Side-chain preferences of a minibinder against a putative metal-binding protein

A tyrosine on a strand marks this site on the target, a putative metal-binding protein from environmental samples. Around it lie hydrophobic strand and helix surfaces, bordered by acidic residues. The binder is a helical protein of 64 residues. Structures and outcomes alike are computed, with each effect inferred by comparing predicted interfaces, and nothing is measured.

Target sequence: MAEARELALSSRFVKVRSGKLEVWVYLGPREDHLLVAAGHPKEMGKAAEEPVYCSCEAFQLRFISEERSLACKHVHALRLVLRGLATHTEVELKDPGQLAEIINEVIDIGRSVTLRKVLSGLVNDSPS

Starting binder: MSREERFARRMEGLIIWFMRMARRYGFDEAYELLNLIGDYLARKGDVNLLDYFERVFERFRRFQ

Each design mutates the running best, initially the starting binder. Residues belong to the binder unless assigned to the target.

The first design is R10->T + L14->Q + I37->Y. On the first helix, R10 forms a salt bridge with target E31 and hydrogen bonds with target Y53, S55 and I107, while L14 lies against target L34 and Y53. On the second, I37 touches target I103. If these mutations are made, the binder is predicted to bind much worse. No reliable complex emerges. Threonine lacks arginine's reach and charge, and glutamine brings polarity to a hydrophobic patch, so either could contribute.

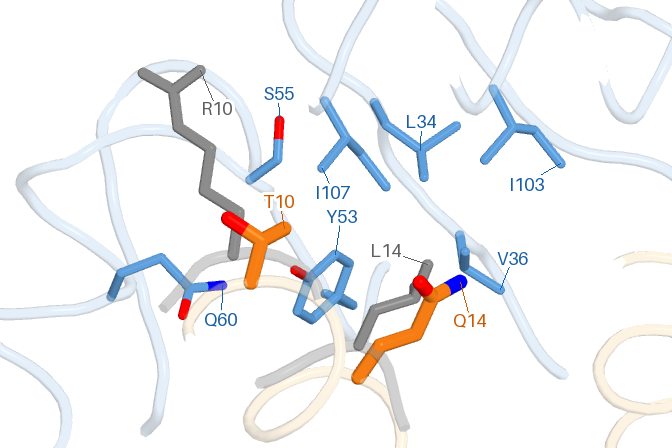
R10->T + L14->Q near target L34, Y53, S55 and I107, with old side chains gray, new ones orange and target residues blue. Here and below, any dashes link polar atoms that lie close in one sampled model; the text counts only contacts that most of the models share.

F7->L + E32->L replaces a ring resting on target I107 and D108 and a glutamate beside target L21. The change is predicted to hurt binding severely. The binder's placement becomes uncertain, leaving no contacts to explain why.

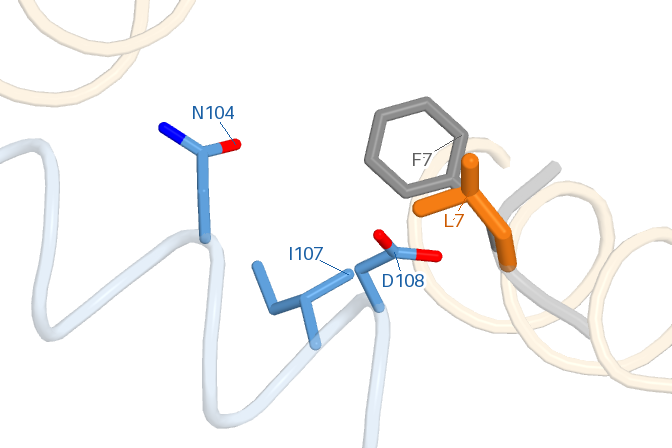
F7->L beside target N104, I107 and D108.

L14->M + I16->L + L36->A alters contacts with target L34 and Y53, F63, and P96, respectively. For this binder, the modelled association is disfavored relative to the running best. L16 keeps target F63, but M14 trades target L34 for I107, A36 only grazes target A100, and R10 loses its backbone hydrogen bond to target Y53. Looser packing is a plausible cause.

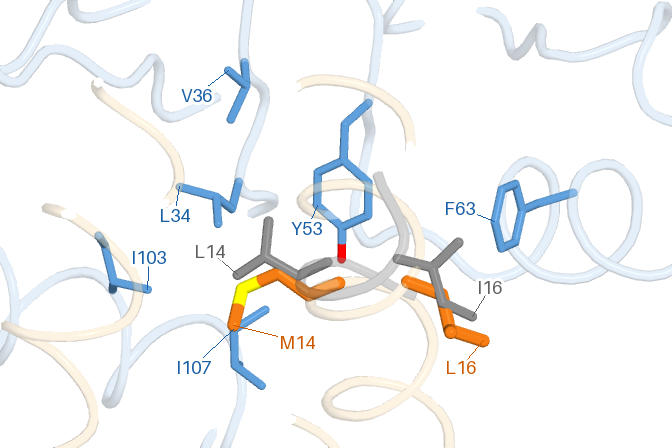
L14->M + I16->L among target L34, Y53, F63 and I107.

In R3->Q + Y40->V, the outgoing arginine pairs with target D108 and the tyrosine covers target A100, E101 and N104. Once both mutations are in the sequence, predicted affinity is far lower. No dependable binding mode remains, perhaps because a charge pair and a broad ring disappear together.

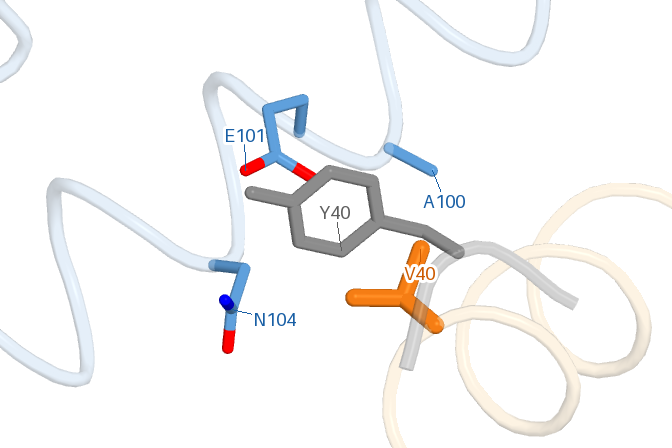
Y40->V facing target A100, E101 and N104.

R3->G + E29->D + L36->I changes the partner of target D108, a glutamate beside target K20 and L21, and the leucine on target P96. If tested, it is expected to come out level with the running best, which stays. The R3 salt bridge goes, but D29 forms one with target K20, and I36 adds target L99 and A100. Gains may offset losses.

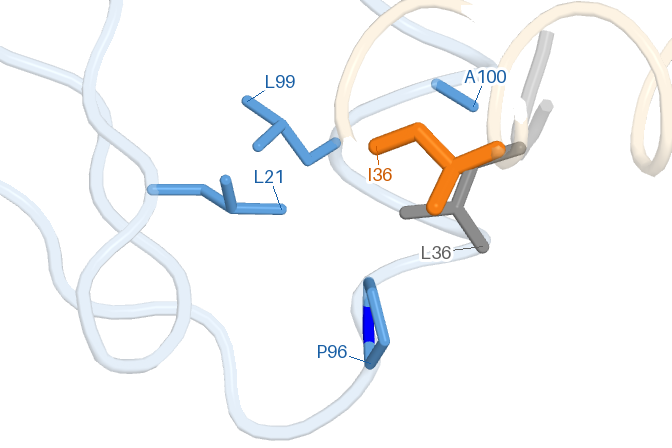
L36->I near target P96, L99 and A100.

F7->W + F18->N exchanges the rings on target I107 and D108 and on target V36. Incorporating the pair is predicted to boost affinity, and it becomes the running best. W7 retains the packing and adds a hydrogen bond to target N104, which an indole NH can donate and phenylalanine cannot. N18 hardly meets target V36, while W17 spreads over target V36, A37 and A38. Either mutation could be responsible.

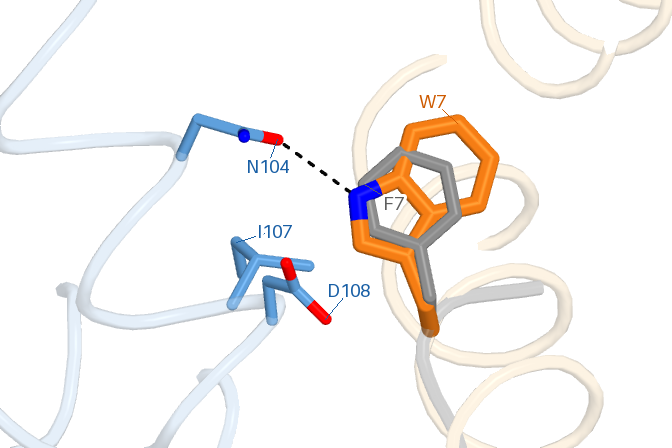
F7->W against target N104, I107 and D108.

R3->Q + E32->R + L36->F acts on residues touching target D108, target L21, and target P96, L99 and A100, respectively. With these mutations, the binder is expected to bind worse. Q3 swaps the salt bridge for a hydrogen bond to the target backbone, R32 sits against the like-charged target K20, and F36 adds target L21 while I37 leaves target I103. Poorer charge matching may outweigh the ring's extra reach.

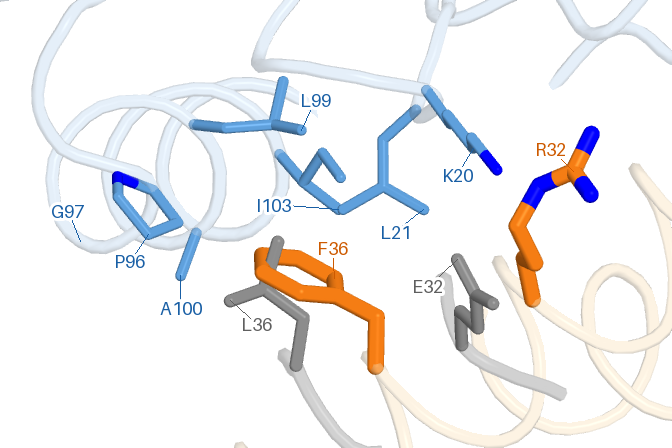
L36->F + E32->R near target K20, L21, P96 and L99.

R3->E + W17->L + Y25->W replaces the partner of target D108, a tryptophan spanning target V36 to A38 and P51 to Y53, and a tyrosine on target P51. The change greatly hurts predicted binding. No credible arrangement is found. Glutamate would probably repel target D108, and leucine could cover little of the tryptophan's footprint.

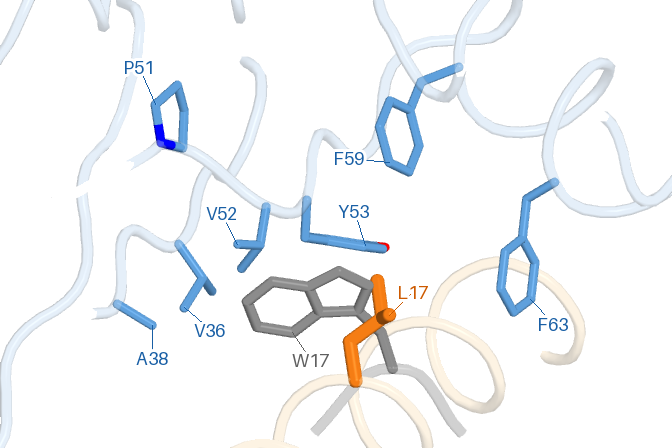
W17->L beside target V36, A38, P51, V52 and Y53.

S2->T + G13->I changes a serine with no lasting contact and a glycine that only brushes target Y53, Q60 and F63. The computed association is favored over the running best, and both mutations are carried forward. I13 packs against those residues and target I64, and R20 now reaches target F63. Since T2 still makes no lasting contact, the likelier explanation is that isoleucine fills a largely hydrophobic gap.

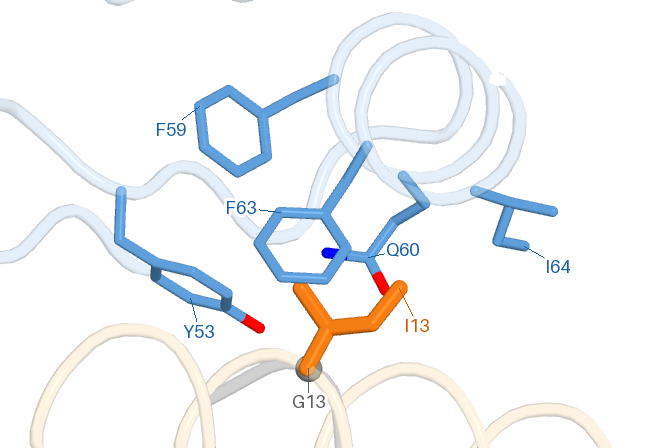
G13->I among target Y53, Q60, F63 and I64.

L14->V + Y40->M concerns the leucine on target Y53 and the tyrosine over target A100, E101 and N104. With this pair in place, expected affinity is much lower. V14 still touches target Y53, but M40 loses target E101, and W17 withdraws from target V36 to A38. The smaller side chains may seat the helices less well.

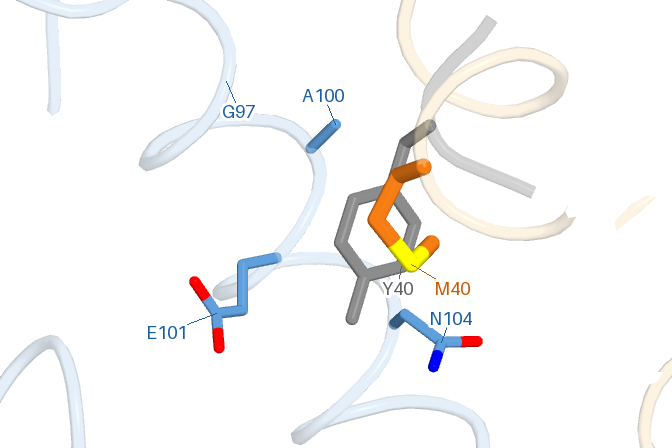
Y40->M near target A100, E101 and N104.

Y25->R + F27->W replaces a tyrosine on target M44 and P51 and a loop phenylalanine on target A38 and G39. It should, by prediction, finish level with the running best, and is not retained. R25 keeps only target P51. W27 extends to target V36 and A37, but W17 loses A37, suggesting that contact is mostly redistributed.

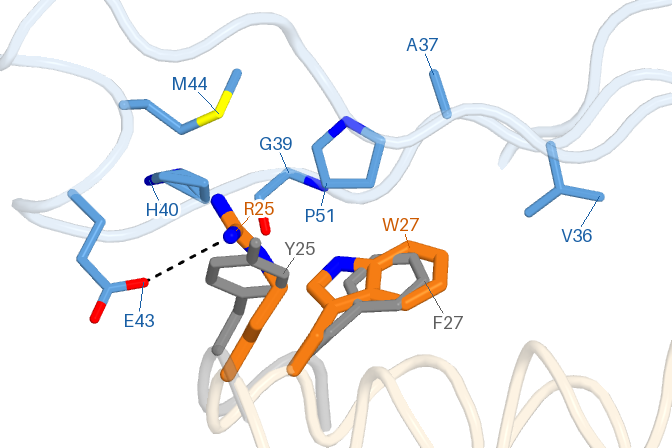
F27->W + Y25->R near target V36, A37, G39, M44 and P51.

M19->V + Y25->R + F27->S changes the same two aromatics, along with a methionine that has no stable target contact. Incorporating these mutations raises predicted affinity, giving a new running best. V19 and S27 stay off the target, while R25 hydrogen bonds to the backbone of target A38. Arginine makes no such bond alongside W27, so the small serine may give it room.

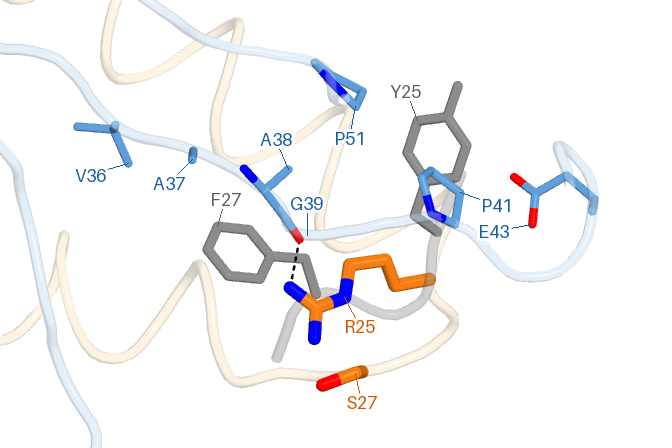
Y25->R + F27->S near target A38, G39 and P51.

W7->F + I13->G + W17->F removes the hydrogen-bond donor to target N104, the isoleucine on target Y53, Q60, F63 and I64, and the tryptophan over the target strands. The resulting binder is predicted to bind far worse. F7 lacks the hydrogen bond, G13 leaves its patch nearly bare, and F17 loses target A37. Reversing two mutations from improved designs probably matters, so the cost of F17 is unclear.

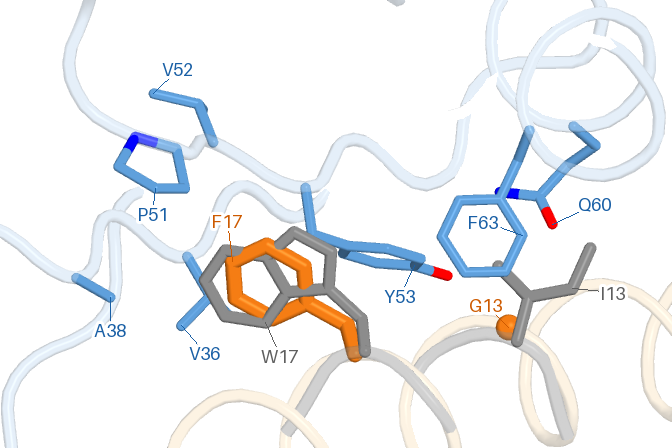
W17->F + I13->G near target V36, P51, Y53, Q60 and F63.

I13->G + I16->R + N18->L removes the same isoleucine, another on target F63, and an asparagine skimming target V36. The change is expected to hurt binding badly. R16 still touches target F63 and L18 gains nothing, while R10 loses its hydrogen bonds with target Y53 and S55. Losing hydrophobic bulk here may unsettle the first helix.

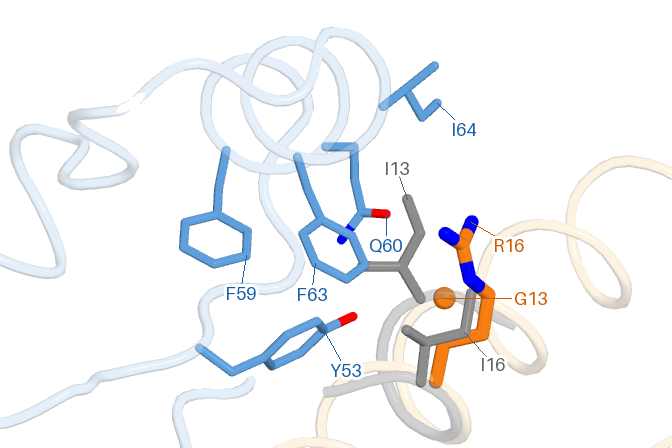
I13->G + I16->R near target Y53, Q60, F63 and I64.

M21->Q + L36->V + L49->A replaces a methionine on target A38 and P51, a leucine on target L21, P96, L99 and A100, and a third-helix leucine away from the interface. The predicted association is favored over the running best, which this design replaces. Q21 keeps only target A38, V36 keeps target L21 and P96, and A49 touches nothing steadily. These reduced contacts do not explain the gain.

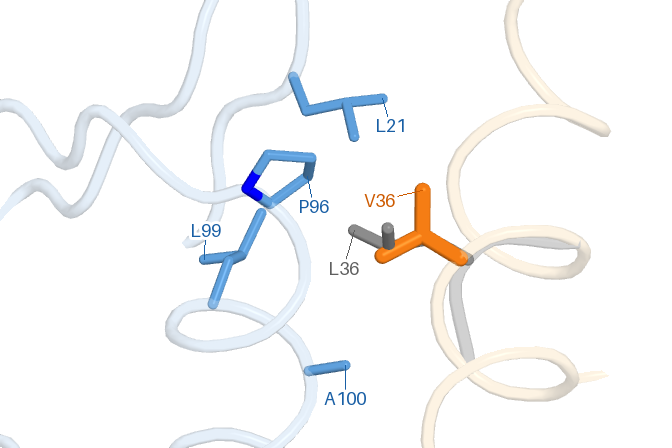
L36->V near target L21, P96, L99 and A100.

Y40->H + L50->A changes the ring over target A100, E101 and N104 and another noncontacting third-helix leucine. Once these are in the sequence, computed affinity is essentially unchanged, and the running best stands. H40 keeps target A100 and E101, while M11 picks up target N104. A smaller polar ring appears adequate.

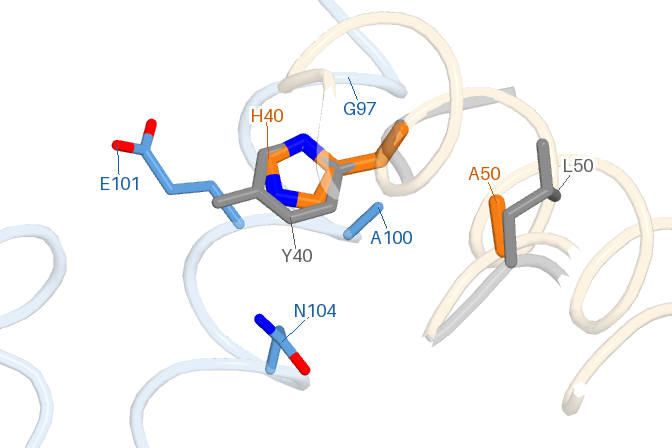
Y40->H + L50->A, with target A100, E101 and N104 drawn.

L14->F + L41->R + K44->F replaces the leucine on target L34 and Y53 and two residues at the fringe of target N104. If tested, it is expected to fall far behind the running best. The complex is too uncertain to interpret. Phenylalanine may crowd position 14, although the other mutations could equally be at fault.

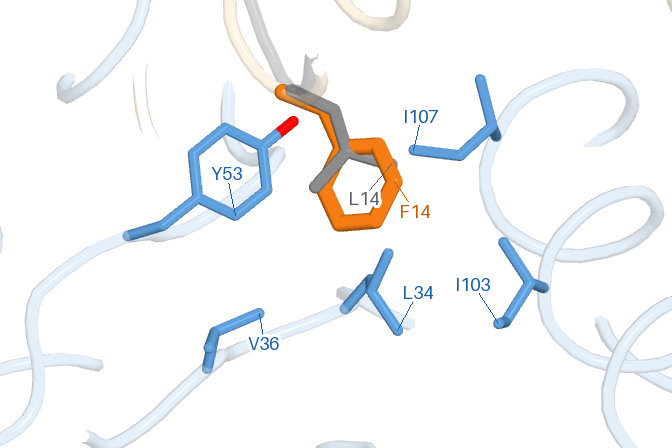
L14->F among target L34, V36, Y53 and I107.

E4->A + Y40->H changes a glutamate without a persistent contact and the tyrosine over target A100, E101 and N104. Incorporating them is not predicted to alter affinity appreciably, and neither is kept. H40 preserves the tyrosine's contacts, again suggesting that either ring suits this surface.

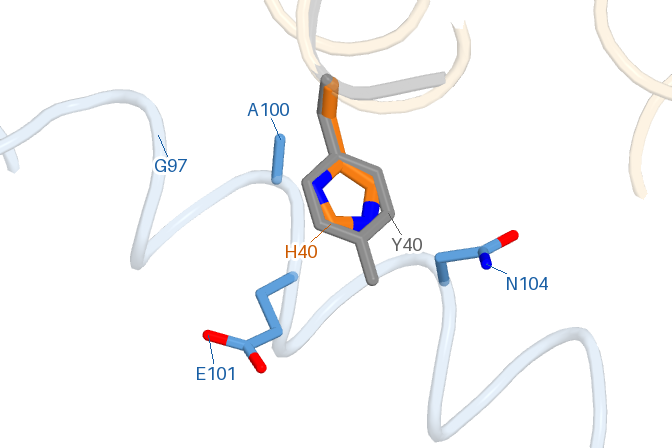
Y40->H against target A100, E101 and N104.

The best design overall carries S2->T + F7->W + G13->I + F18->N + M19->V + M21->Q + Y25->R + F27->S + L36->V + L49->A. It is predicted to bind far better than the starting binder, with a confidently modelled interface.

Final binder: MTREERWARRMEILIIWNVRQARRRGSDEAYELLNVIGDYLARKGDVNALDYFERVFERFRRFQ

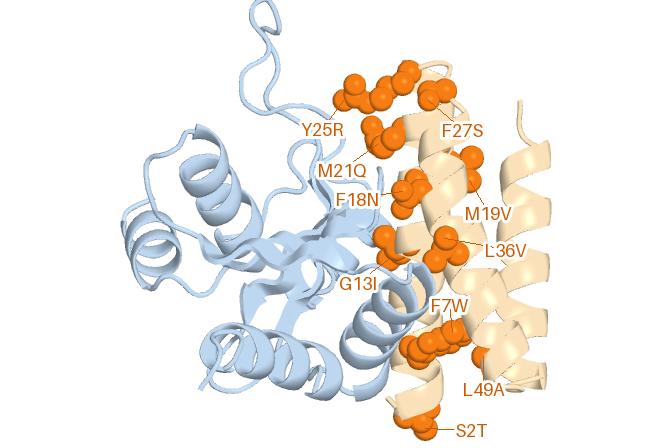
The final complex, with the target pale blue, the binder pale orange and side chains that differ from the start as orange spheres.

The predictions favor a first helix that surrounds target Y53 with hydrophobic side chains: isoleucine at 13, also reaching target F63 and I64, leucine at 14, and tryptophan at 17. They favor tryptophan at 7 for packing on target I107 and hydrogen bonding to N104, arginine at 10 for target E31 and nearby backbone, and arginine at 25, with a small residue at 27, for the backbone of target A38. On the second helix, they favor a branched aliphatic residue at 36 against target P96, tyrosine or histidine at 40, and acids at 29 and 32 near target K20. Arginine at 3 suits target D108, although one design loses it without a predicted net cost.

The predictions disfavor returning 13 to glycine, replacing L14, shrinking W17, removing the ring at 40, and placing like charges beside target D108 or K20. Because every design combines mutations, these preferences for individual positions remain inferences.